Engineer: The target is a DUF1834 family protein from a bacterium.
Target sequence: MKKRDDIQRICASLRDVVNPLFEGEAKVYYGPEIAKSKEPEVLRLRRQRAHFYWVAVPLGSFSFWELHAGAVVNPDTLRVRLGIHCLASARPACEAFESLKTLCRAQGLEAYYSEAAGESQYVSSEYLAEGPEAVRSIAAGLYKLYDLATKSLFVA
Starting nanobody, with residues numbered sequentially along the chain: DVQLVESGGGVVQPGGSLRLSCVASGYPVSEFVLGWYRQAPGKEREKVAHIFGSGRTSYADSAKGRFTISRDESKNTVYLQMNSLRPEDTAAYYCRAVPTNTAYLYWGQGTLVTVSS

Structure prediction before any mutation:
Amino acid sequence: MKKRDDIQRICASLRDVVNPLFEGEAKVYYGPEIAKSKEPEVLRLRRQRAHFYWVAVPLGSFSFWELHAGAVVNPDTLRVRLGIHCLASARPACEAFESLKTLCRAQGLEAYYSEAAGESQYVSSEYLAEGPEAVRSIAAGLYKLYDLATKSLFVA
Amino acid sequence: DVQLVESGGGVVQPGGSLRLSCVASGYPVSEFVLGWYRQAPGKEREKVAHIFGSGRTSYADSAKGRFTISRDESKNTVYLQMNSLRPEDTAAYYCRAVPTNTAYLYWGQGTLVTVSS
Repeated sequence: MKKRDDIQRICASLRDVVNPLFEGEAKVYYGPEIAKSKEPEVLRLRRQRAHFYWVAVPLGSFSFWELHAGAVVNPDTLRVRLGIHCLASARPACEAFESLKTLCRAQGLEAYYSEAAGESQYVSSEYLAEGPEAVRSIAAGLYKLYDLATKSLFVA
Repeated sequence: DVQLVESGGGVVQPGGSLRLSCVASGYPVSEFVLGWYRQAPGKEREKVAHIFGSGRTSYADSAKGRFTISRDESKNTVYLQMNSLRPEDTAAYYCRAVPTNTAYLYWGQGTLVTVSS
């Protein structure tokens, strides 16, 4: 059985379970669909050999390309990590991301930096995505991360 | 186990008001993503309004300015206040809940709203 087919199945299952959690609040981005785009950012990522095995939601008033929370499949281990990814150098997004890193660290979560992307990530949890219950747990974890981040960004 | 019981439907004249209730069990209502959906005869079920764990709300365009979703945590209940009702609001209204801890999707049995002169 091809490892790529397993990764795609995990991604599709995540999308289907994640959609109801965010319906009406945030757009859910599905990495395999985004990978088909001809937008310059996608073409650049493909040239850098970035993979698109993820489901993600934008945070606060930022665009997806500025700041998002994601469930990302590790193509080697098939584990799924939950994290926050900042792609922008713009000051408001950078400041929001630094605040979220502090909050995540206070929750006992570990920061992770991707050298290949030149971007910062913060990994909150890793999961083994075996079966429907595990997929639902990952989706619930993504929502909790989103909700935590959103409350932090909108506190008066 | 989660159960959702809707009530408050009925027959009302155009321009009237109704308040729908959805009593939830199994989790505090603040731990659900809750929404109201409606389905007119022969049509697909459509989104009306959502309330999220944070208390933030979202509305379909057809509901904005007329409907208000809210919750009462002490009664574990979510409400849909419907004002300025129109004949096209006639439908079965369903409560949908997704507990944020489990991501299971639950539906109520529905409550009928009829708006007629």
The structures and the direction of every binding change here are computed predictions, and none has been confirmed by measurement.

Engineer: Trial 1 makes two mutations, arginine 96 to glutamine and tyrosine 104 to tryptophan. Does the pair do anything to predicted binding at all?

Analyst: Yes, it is predicted to weaken it, by a large margin, so the starting design remains the parent sequence. Both residues sit in CDR3. In the parent, Arg96 forms a salt bridge with the target's Glu23 and its side chain hydrogen-bonds to the backbone of the target's Pro20, while Tyr104 packs against the target's Arg136. The model can't place the double mutant reliably, so its new contacts are unknown. A likely factor is that glutamine carries no charge and can't replace the salt bridge, but the tryptophan changed too, and the two effects can't be separated.

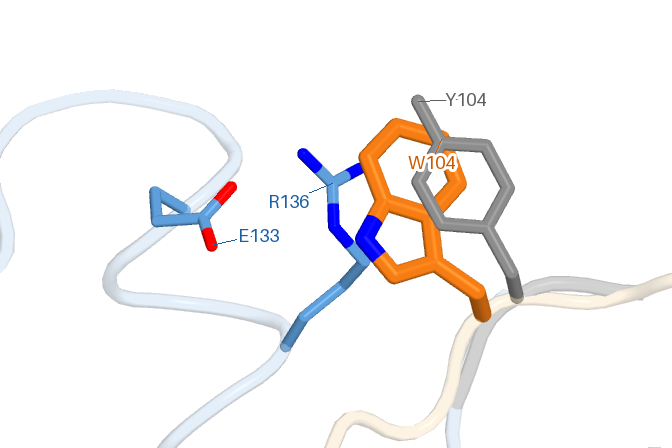
Tyrosine 104 to tryptophan, with the old side chain in gray, the new one in orange, and the target's Glu133 and Arg136 in blue. Dashes in these pictures mark polar contacts in a single prediction; the description keeps to bonds found in a majority of the models.

Engineer: Trial 2 puts arginine 56 to tyrosine together with arginine 96 to asparagine. Does that give the binder better predicted affinity than the parent sequence has?

Analyst: No, much poorer predicted affinity, and the parent sequence stays. Arg56, in CDR2, forms a salt bridge with the target's Glu25 and packs on its Thr150. Arg96 has the Glu23 and Pro20 contacts already described. Again there is no dependable pose for the variant. The plausible reading is electrostatic: both mutations remove a positive charge that faces a target glutamate. Which loss matters more, this trial can't say.

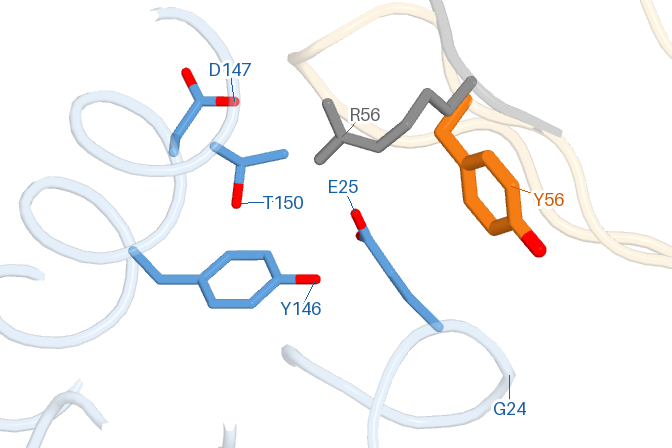
Arginine 56 to tyrosine, laid onto the earlier design's pose, with the target's Gly24, Glu25, Tyr146, Asp147 and Thr150.

Engineer: Trial 3 is arginine 56 to threonine with leucine 105 to proline. Quick question: do these make the binder bind the target better, by prediction?

Analyst: No, it is predicted to bind worse, so the parent sequence is unchanged. Arg56 is again the residue paired with the target's Glu25. Leu105, near the end of CDR3, packs on the target's Pro20. The variant's own contacts can't be read with confidence. Threonine is short and uncharged, so losing the salt bridge to Glu25 probably contributes, though the proline may share the blame.

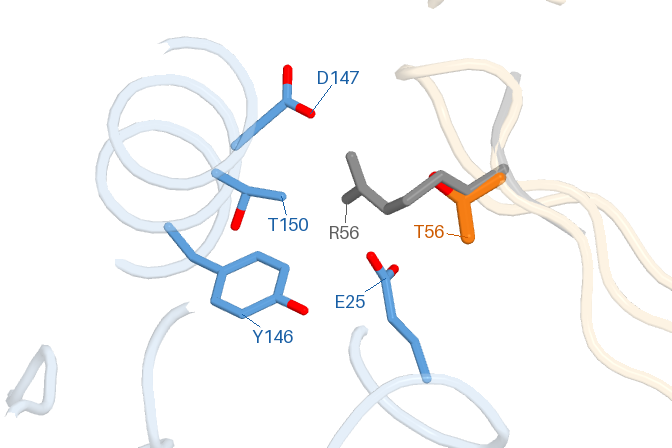
Arginine 56 to threonine, laid onto the earlier design's pose, with the target's Glu25, Tyr146, Asp147 and Thr150.

Engineer: Trial 4 combines serine 54 to asparagine in CDR2 with threonine 100 to methionine in CDR3. What's the predicted effect on binding to the target?

Analyst: Positive. The double mutant becomes the new parent sequence. Ser54 only grazes the target's Asp147 and Lys151; in the new model the Asn54 side chain hydrogen-bonds to the backbone of Asp147 and the residue packs on Lys151. Position 100 moves from the target's Tyr143 to its Asp147. Nearby, the binder's Lys47 gains a salt bridge with Glu25 and contacts with Gly24, while Tyr37 and His50 lose their contacts with Glu23, and Phe52 leaves Gly24. Asparagine's longer polar side chain may explain the better reach at 54, but the methionine arrived with it, so neither gets sole credit.

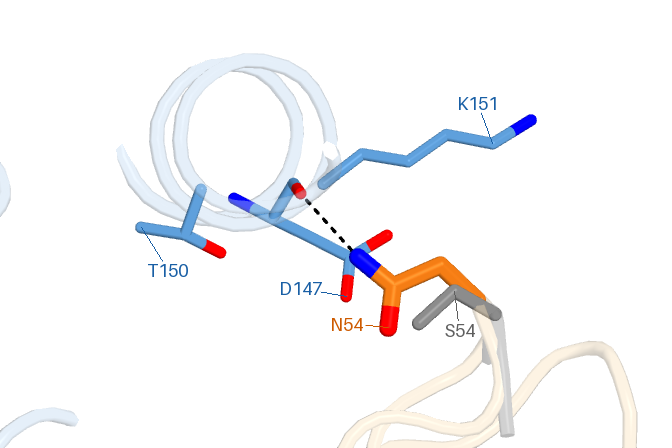
Serine 54 to asparagine, with the old binder laid onto the new pose, and the target's Asp147, Thr150 and Lys151.

Engineer: Trial 5 carries three mutations: phenylalanine 52 to serine, methionine 100 to phenylalanine, and tyrosine 104 to leucine. Do they do anything to predicted binding at all?

Analyst: Yes, they are predicted to weaken it, and heavily. The parent sequence stays. Before the change, Phe52 in CDR2 packs on the target's Glu25, Tyr146 and Asp147, Met100 on Asp147, and Tyr104 on Arg136. The mutant has no trustworthy pose, so what replaces those contacts is unknown. With three positions changed at once, the contacts don't show which one is responsible.

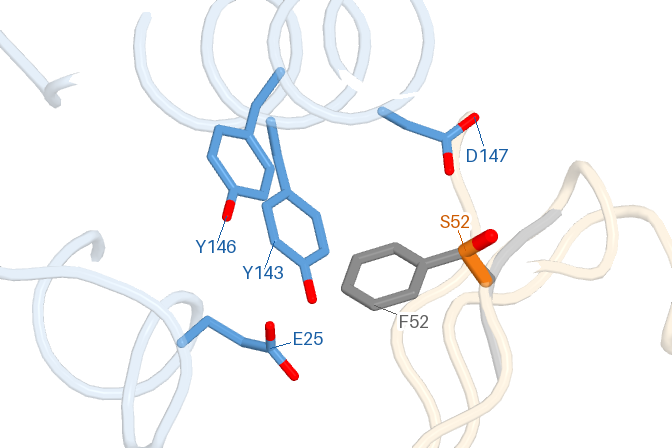
Phenylalanine 52 to serine, laid onto the earlier design's pose, with the target's Glu25, Tyr143, Tyr146 and Asp147.

Engineer: Trial 6 is phenylalanine 52 to leucine with arginine 96 to tyrosine. Does the pair give better predicted affinity than the parent sequence has?

Analyst: No, far poorer predicted affinity, and the parent sequence holds. Phe52 has the same three target neighbors as in the previous trial. Arg96 still hydrogen-bonds through its side chain to the backbone of the target's Pro20. The model gives no firm placement for the mutant. Tyrosine lacks arginine's positive charge, which may matter beside the acidic Glu23, but the leucine at 52 can't be ruled out as a cause.

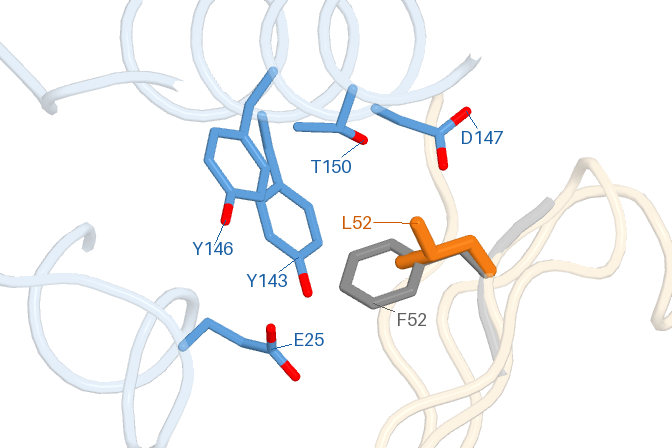
Phenylalanine 52 to leucine, laid onto the earlier design's pose, with the target's Glu25, Tyr143, Tyr146, Asp147 and Thr150.

Engineer: Trial 7 takes phenylalanine 52 to glycine and valine 98 to isoleucine. Quick question: is the binder predicted to bind the target better with these?

Analyst: Yes, predicted binding goes up, and this pair is carried forward as the parent sequence. Gly52 keeps only light contact, with the target's Glu25 and Tyr143. In CDR3, Val98 packs on Leu21 and Tyr143, whereas Ile98 packs on Pro20 and Leu21. The binder's framework shifts as well: Tyr37 hydrogen-bonds to Glu23, the His50 side chain bonds to the Glu23 backbone, and Lys47 trades its Gly24 and Glu25 contacts for packing on Glu23. Isoleucine's larger nonpolar side chain plausibly suits Pro20 and Leu21, though the glycine may contribute too.

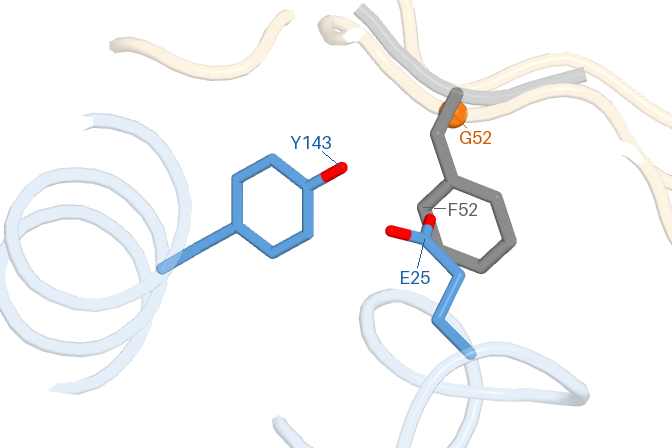
Phenylalanine 52 to glycine, with the old binder laid onto the new pose, and the target's Glu25 and Tyr143.

Engineer: Trial 8 has serine 58 to threonine in CDR2 and asparagine 101 to threonine in CDR3. The predicted effect on binding?

Analyst: Neutral. The parent sequence stays. Ser58 packs on the target's Gly24 and its side chain hydrogen-bonds to that residue's backbone; Thr58 merely brushes Glu23 and Glu25. Position 101 touches the target's Ala140 lightly either way. Two binder hydrogen bonds also vanish, His50 to the Glu23 backbone and Arg56 to Tyr146. The contacts alone would suggest a loss, so they don't explain the level result.

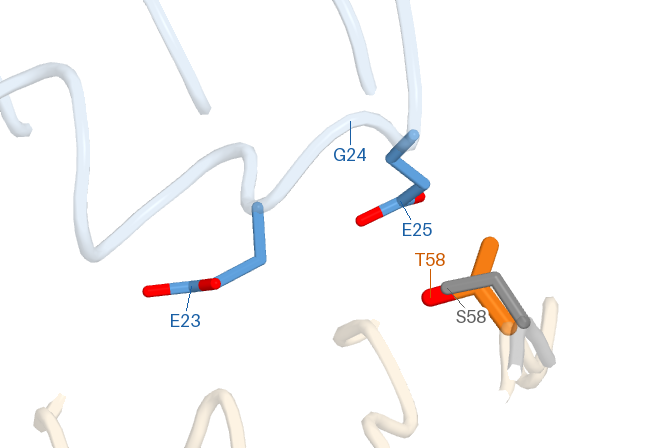
Serine 58 to threonine, with the target's Glu23, Gly24 and Glu25.

Engineer: Trial 9 brings asparagine 54 to arginine, isoleucine 98 to glycine, and tyrosine 104 to arginine. Any effect on predicted binding at all?

Analyst: Yes, it is predicted to weaken it, by a wide margin, so the parent sequence is kept. Asn54 packs on the target's Lys151, and its backbone hydrogen-bonds to Asp147. Ile98 packs on Pro20 and Leu21, and Tyr104 on Arg136. No reliable pose exists for the triple mutant. One likely problem is charge: the new arginines at 54 and 104 fall at positions that neighbor the target's Lys151 and Arg136, where like charges repel. Glycine at 98 also removes a nonpolar side chain, so the blame stays shared.

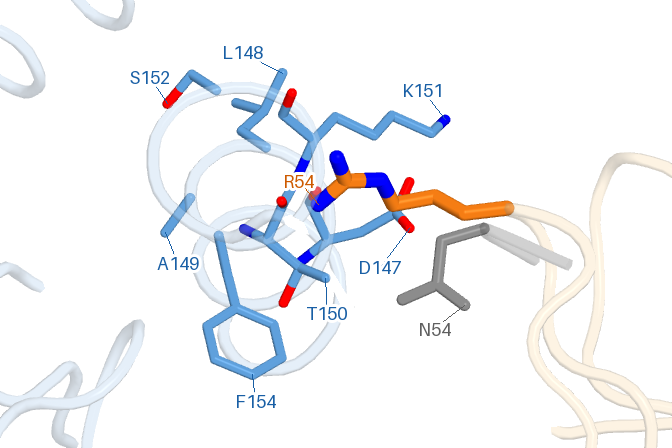
Asparagine 54 to arginine, laid onto the earlier design's pose, with the target's Asp147, Leu148, Ala149, Thr150, Lys151, Ser152 and Phe154.

Engineer: Trial 10 is glycine 55 to serine, proline 99 to aspartate, and tyrosine 104 to leucine. Does the binder gain predicted affinity over the parent sequence?

Analyst: Yes, better predicted affinity, and all three mutations go into the new parent sequence. Positions 55 and 99 have no lasting contact with the target before or after. Leu104 still packs on the target's Arg136, as the tyrosine does. Elsewhere the binder loses some contacts: Tyr37 packing on Glu23, Arg56 hydrogen-bonding to Tyr146, and Arg96 packing on Pro20. Nothing in the contacts accounts for the gain, and no single mutation can claim it.

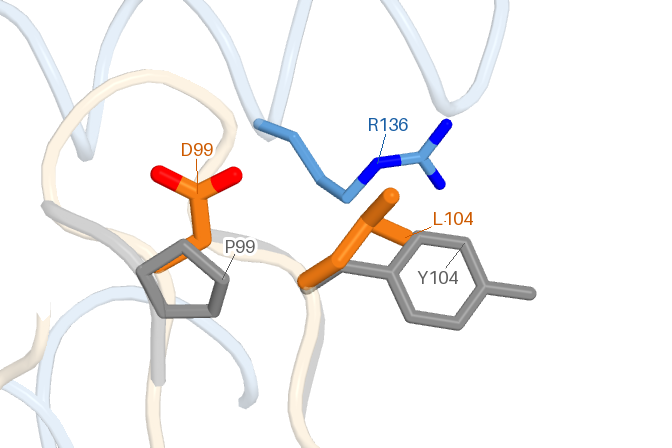
Tyrosine 104 to leucine and proline 99 to aspartate, with the target's Arg136.

Engineer: Trial 11 pairs glycine 53 to histidine with alanine 103 to glycine. Quick question: better predicted binding to the target?

Analyst: No, it is predicted to bind worse, and the parent sequence remains. Gly53, in CDR2, uses its backbone to hydrogen-bond to the target's Tyr143. His53 keeps that bond, packs on Tyr143 and Asp147, and adds a hydrogen bond to Asp147. Arg56 and Arg96 regain contacts with Tyr146 and Pro20. On the other side of the ledger, Ala103 packs on Arg136, while Gly103 makes only faint contacts. Losing alanine's small nonpolar side chain may hurt, but the extra histidine contacts clearly don't guarantee a better prediction.

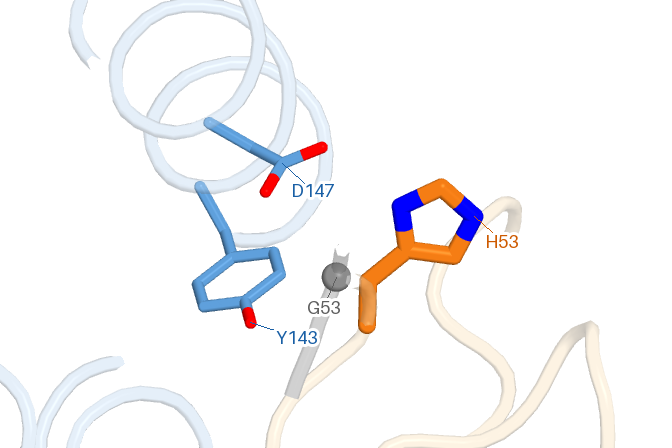
Glycine 53 to histidine, with the target's Tyr143 and Asp147.

Engineer: Trial 12 is phenylalanine 32 to alanine in CDR1 with asparagine 101 to threonine. Predicted effect?

Analyst: Neutral. The parent sequence carries on. Neither Phe32 nor Ala32 has a steady contact with the target, and position 101 stays at the fringe, lightly touching Ala140 in both versions. A flat prediction fits residues that contribute so little to the interface.

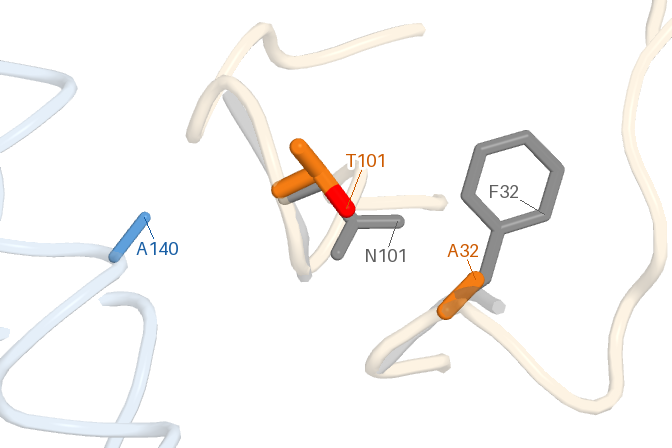
Asparagine 101 to threonine and phenylalanine 32 to alanine, with the target's Ala140.

Engineer: Trial 13 makes serine 58 to asparagine, isoleucine 98 to valine, and methionine 100 to phenylalanine. Do they change predicted binding at all?

Analyst: Yes, they are predicted to weaken it, and the parent sequence stands. Ser58 packs on the target's Gly24, but Asn58 only skims Glu23 and Gly24. Position 98 keeps Pro20 and Leu21 as partners, and position 100 keeps Tyr143. Asn54 and Arg96 even pick up contacts, with Glu25 and with Pro20 and Glu23. Valine is smaller than isoleucine and may fill the nonpolar patch less well, but that is only one candidate among three mutations.

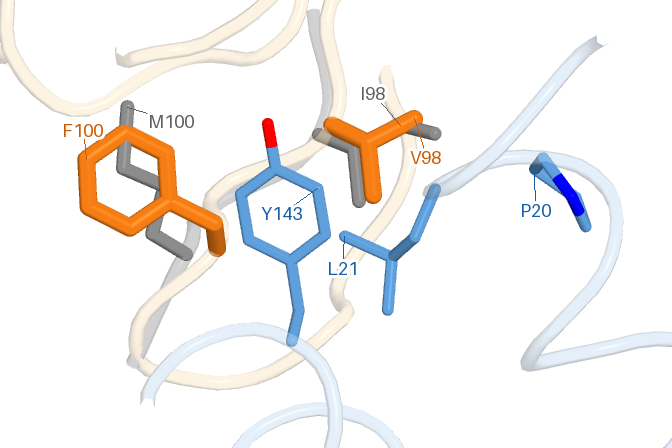
Methionine 100 to phenylalanine and isoleucine 98 to valine, with the target's Pro20, Leu21 and Tyr143.

Engineer: Trial 14 sets serine 58 to threonine beside leucine 105 to glutamine. Better predicted affinity than the parent sequence?

Analyst: No, about equal predicted affinity, so the parent sequence is kept. Thr58 still packs on the target's Gly24, and its side chain now hydrogen-bonds to the backbone of Glu23. Leu105 has no steady target contact in this parent, and Gln105 just grazes Asp16 and Pro20. Asn54 gains a hydrogen bond to Asp147. Threonine keeps serine's hydroxyl, which may be why the exchange is tolerated.

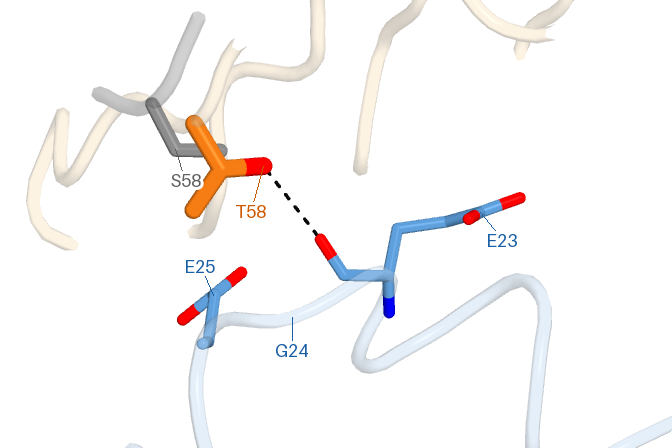
Serine 58 to threonine, in the variant with glutamine 105, with the target's Glu23, Gly24 and Glu25.

Engineer: Trial 15 uses serine 58 to threonine again, now with leucine 34 to asparagine in CDR1. Quick question: does predicted binding improve?

Analyst: No, it stays about the same, and so does the parent sequence. Thr58 hydrogen-bonds to the Glu23 backbone and packs on Gly24 and Glu25. Residue 34 has no firm contact with the target as leucine or as asparagine. Asn54 gains a hydrogen bond to Glu25, and Arg96 packs on Pro20, yet the prediction doesn't move. The contacts don't say why these additions count for so little.

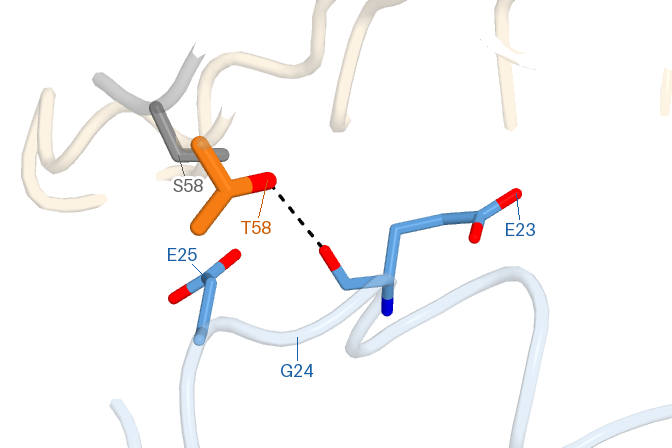
Serine 58 to threonine, in the variant with asparagine 34, with the target's Glu23, Gly24 and Glu25.

Engineer: Trial 16 joins phenylalanine 32 to alanine with serine 58 to threonine. The predicted effect on binding?

Analyst: Neutral. The parent sequence is retained. Position 32 stays clear of steady target contact, and Thr58 makes its hydrogen bond to the Glu23 backbone while packing on Gly24. Asn54, Arg56 and Arg96 gain contacts with Asp147, Tyr146 and Pro20. As both swaps have already appeared in level trials, the result is consistent, even if the added contacts bring no predicted benefit.

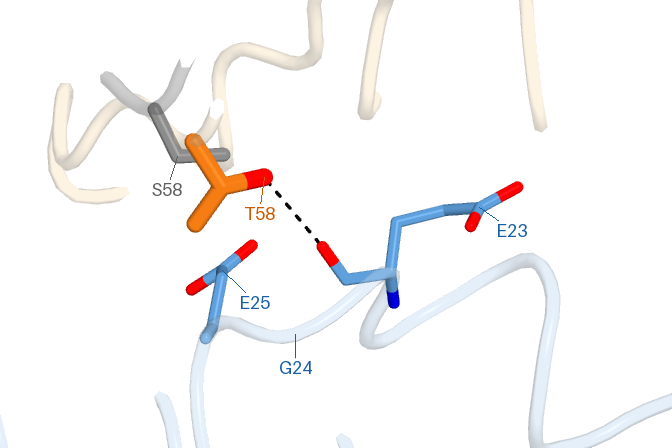
Serine 58 to threonine, in the variant with alanine 32, with the target's Glu23, Gly24 and Glu25.

Engineer: Trial 17 has glycine 53 to alanine, serine 58 to glycine, and leucine 104 to isoleucine. Does this do anything to predicted binding?

Analyst: Yes, it is predicted to weaken it greatly, and the parent sequence is not replaced. Ala53 loses the backbone hydrogen bond to the target's Tyr143 and just brushes that residue. Gly58 has no steady contact, where Ser58 packs on Gly24. Ile104 still packs on Arg136. His50 swaps its hydrogen bond to Glu25 for packing on Gly24. Glycine has no side chain to offer at 58, which may be part of the loss, but the three mutations can't be told apart.

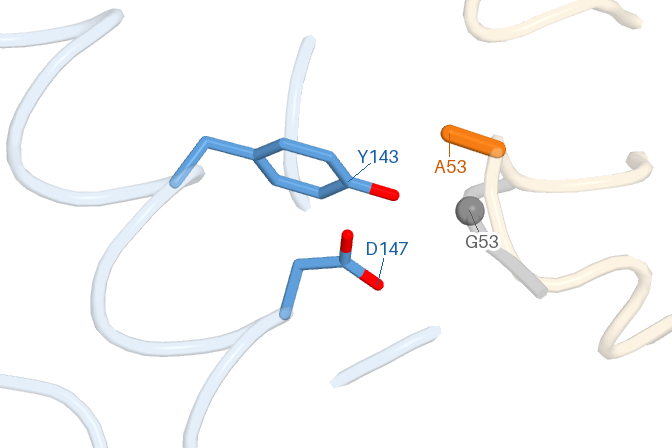
Glycine 53 to alanine, with the target's Tyr143 and Asp147.

Engineer: Which sequence stands as the overall best, then?

Analyst: The parent sequence set in trial 10. It carries seven mutations relative to the start: phenylalanine 52 to glycine, serine 54 to asparagine, glycine 55 to serine, valine 98 to isoleucine, proline 99 to aspartate, threonine 100 to methionine, and tyrosine 104 to leucine. It is predicted to bind far better than the starting design, with moderate confidence in the modelled interface.
Final sequence: DVQLVESGGGVVQPGGSLRLSCVASGYPVSEFVLGWYRQAPGKEREKVAHIGGNSRTSYADSAKGRFTISRDESKNTVYLQMNSLRPEDTAAYYCRAIDMNTALLYWGQGTLVTVSS

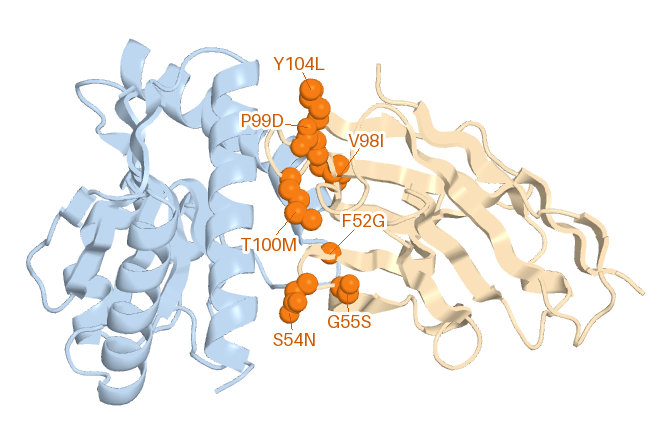
The whole final complex, with the target in pale blue, the binder in pale orange, and the side chains that differ from the start as orange spheres.

Engineer: What does this target want from a binder?

Analyst: The predictions favor positive charge facing the target's acidic loop, Glu23 to Glu25. Arg96 is the clearest case: glutamine, asparagine and tyrosine all come with large predicted losses, though always beside another mutation. Arg56 looks similar, with tyrosine and threonine both in losing pairs.

Around the target's Pro20 and Leu21, they favor a nonpolar side chain at 98. Isoleucine is in the best design, while valine and glycine appear in losing sets. Beside Asp147 and Lys151, asparagine at 54 does well. Arginine at 54 or 104 is best avoided, since the target's Lys151 and Arg136 are already positive. Leucine suits 104 in the best design, packing on Arg136.

Some positions look best left small. Glycine at 53 is favored over histidine or alanine, and alanine at 103 over glycine, always with the doubt that comes from combined mutations. At 58, serine and threonine look interchangeable, while asparagine and glycine appear only in losing sets. Glycine at 52 is in the best design and serine and leucine are in losing ones, for reasons the contacts don't reveal. Methionine at 100 is kept, with phenylalanine only in losing sets.

Positions 32, 34 and 101 tolerate the changes tried, so they offer little leverage. And a longer list of contacts isn't a goal in itself: several variants gain contacts without any predicted gain in binding.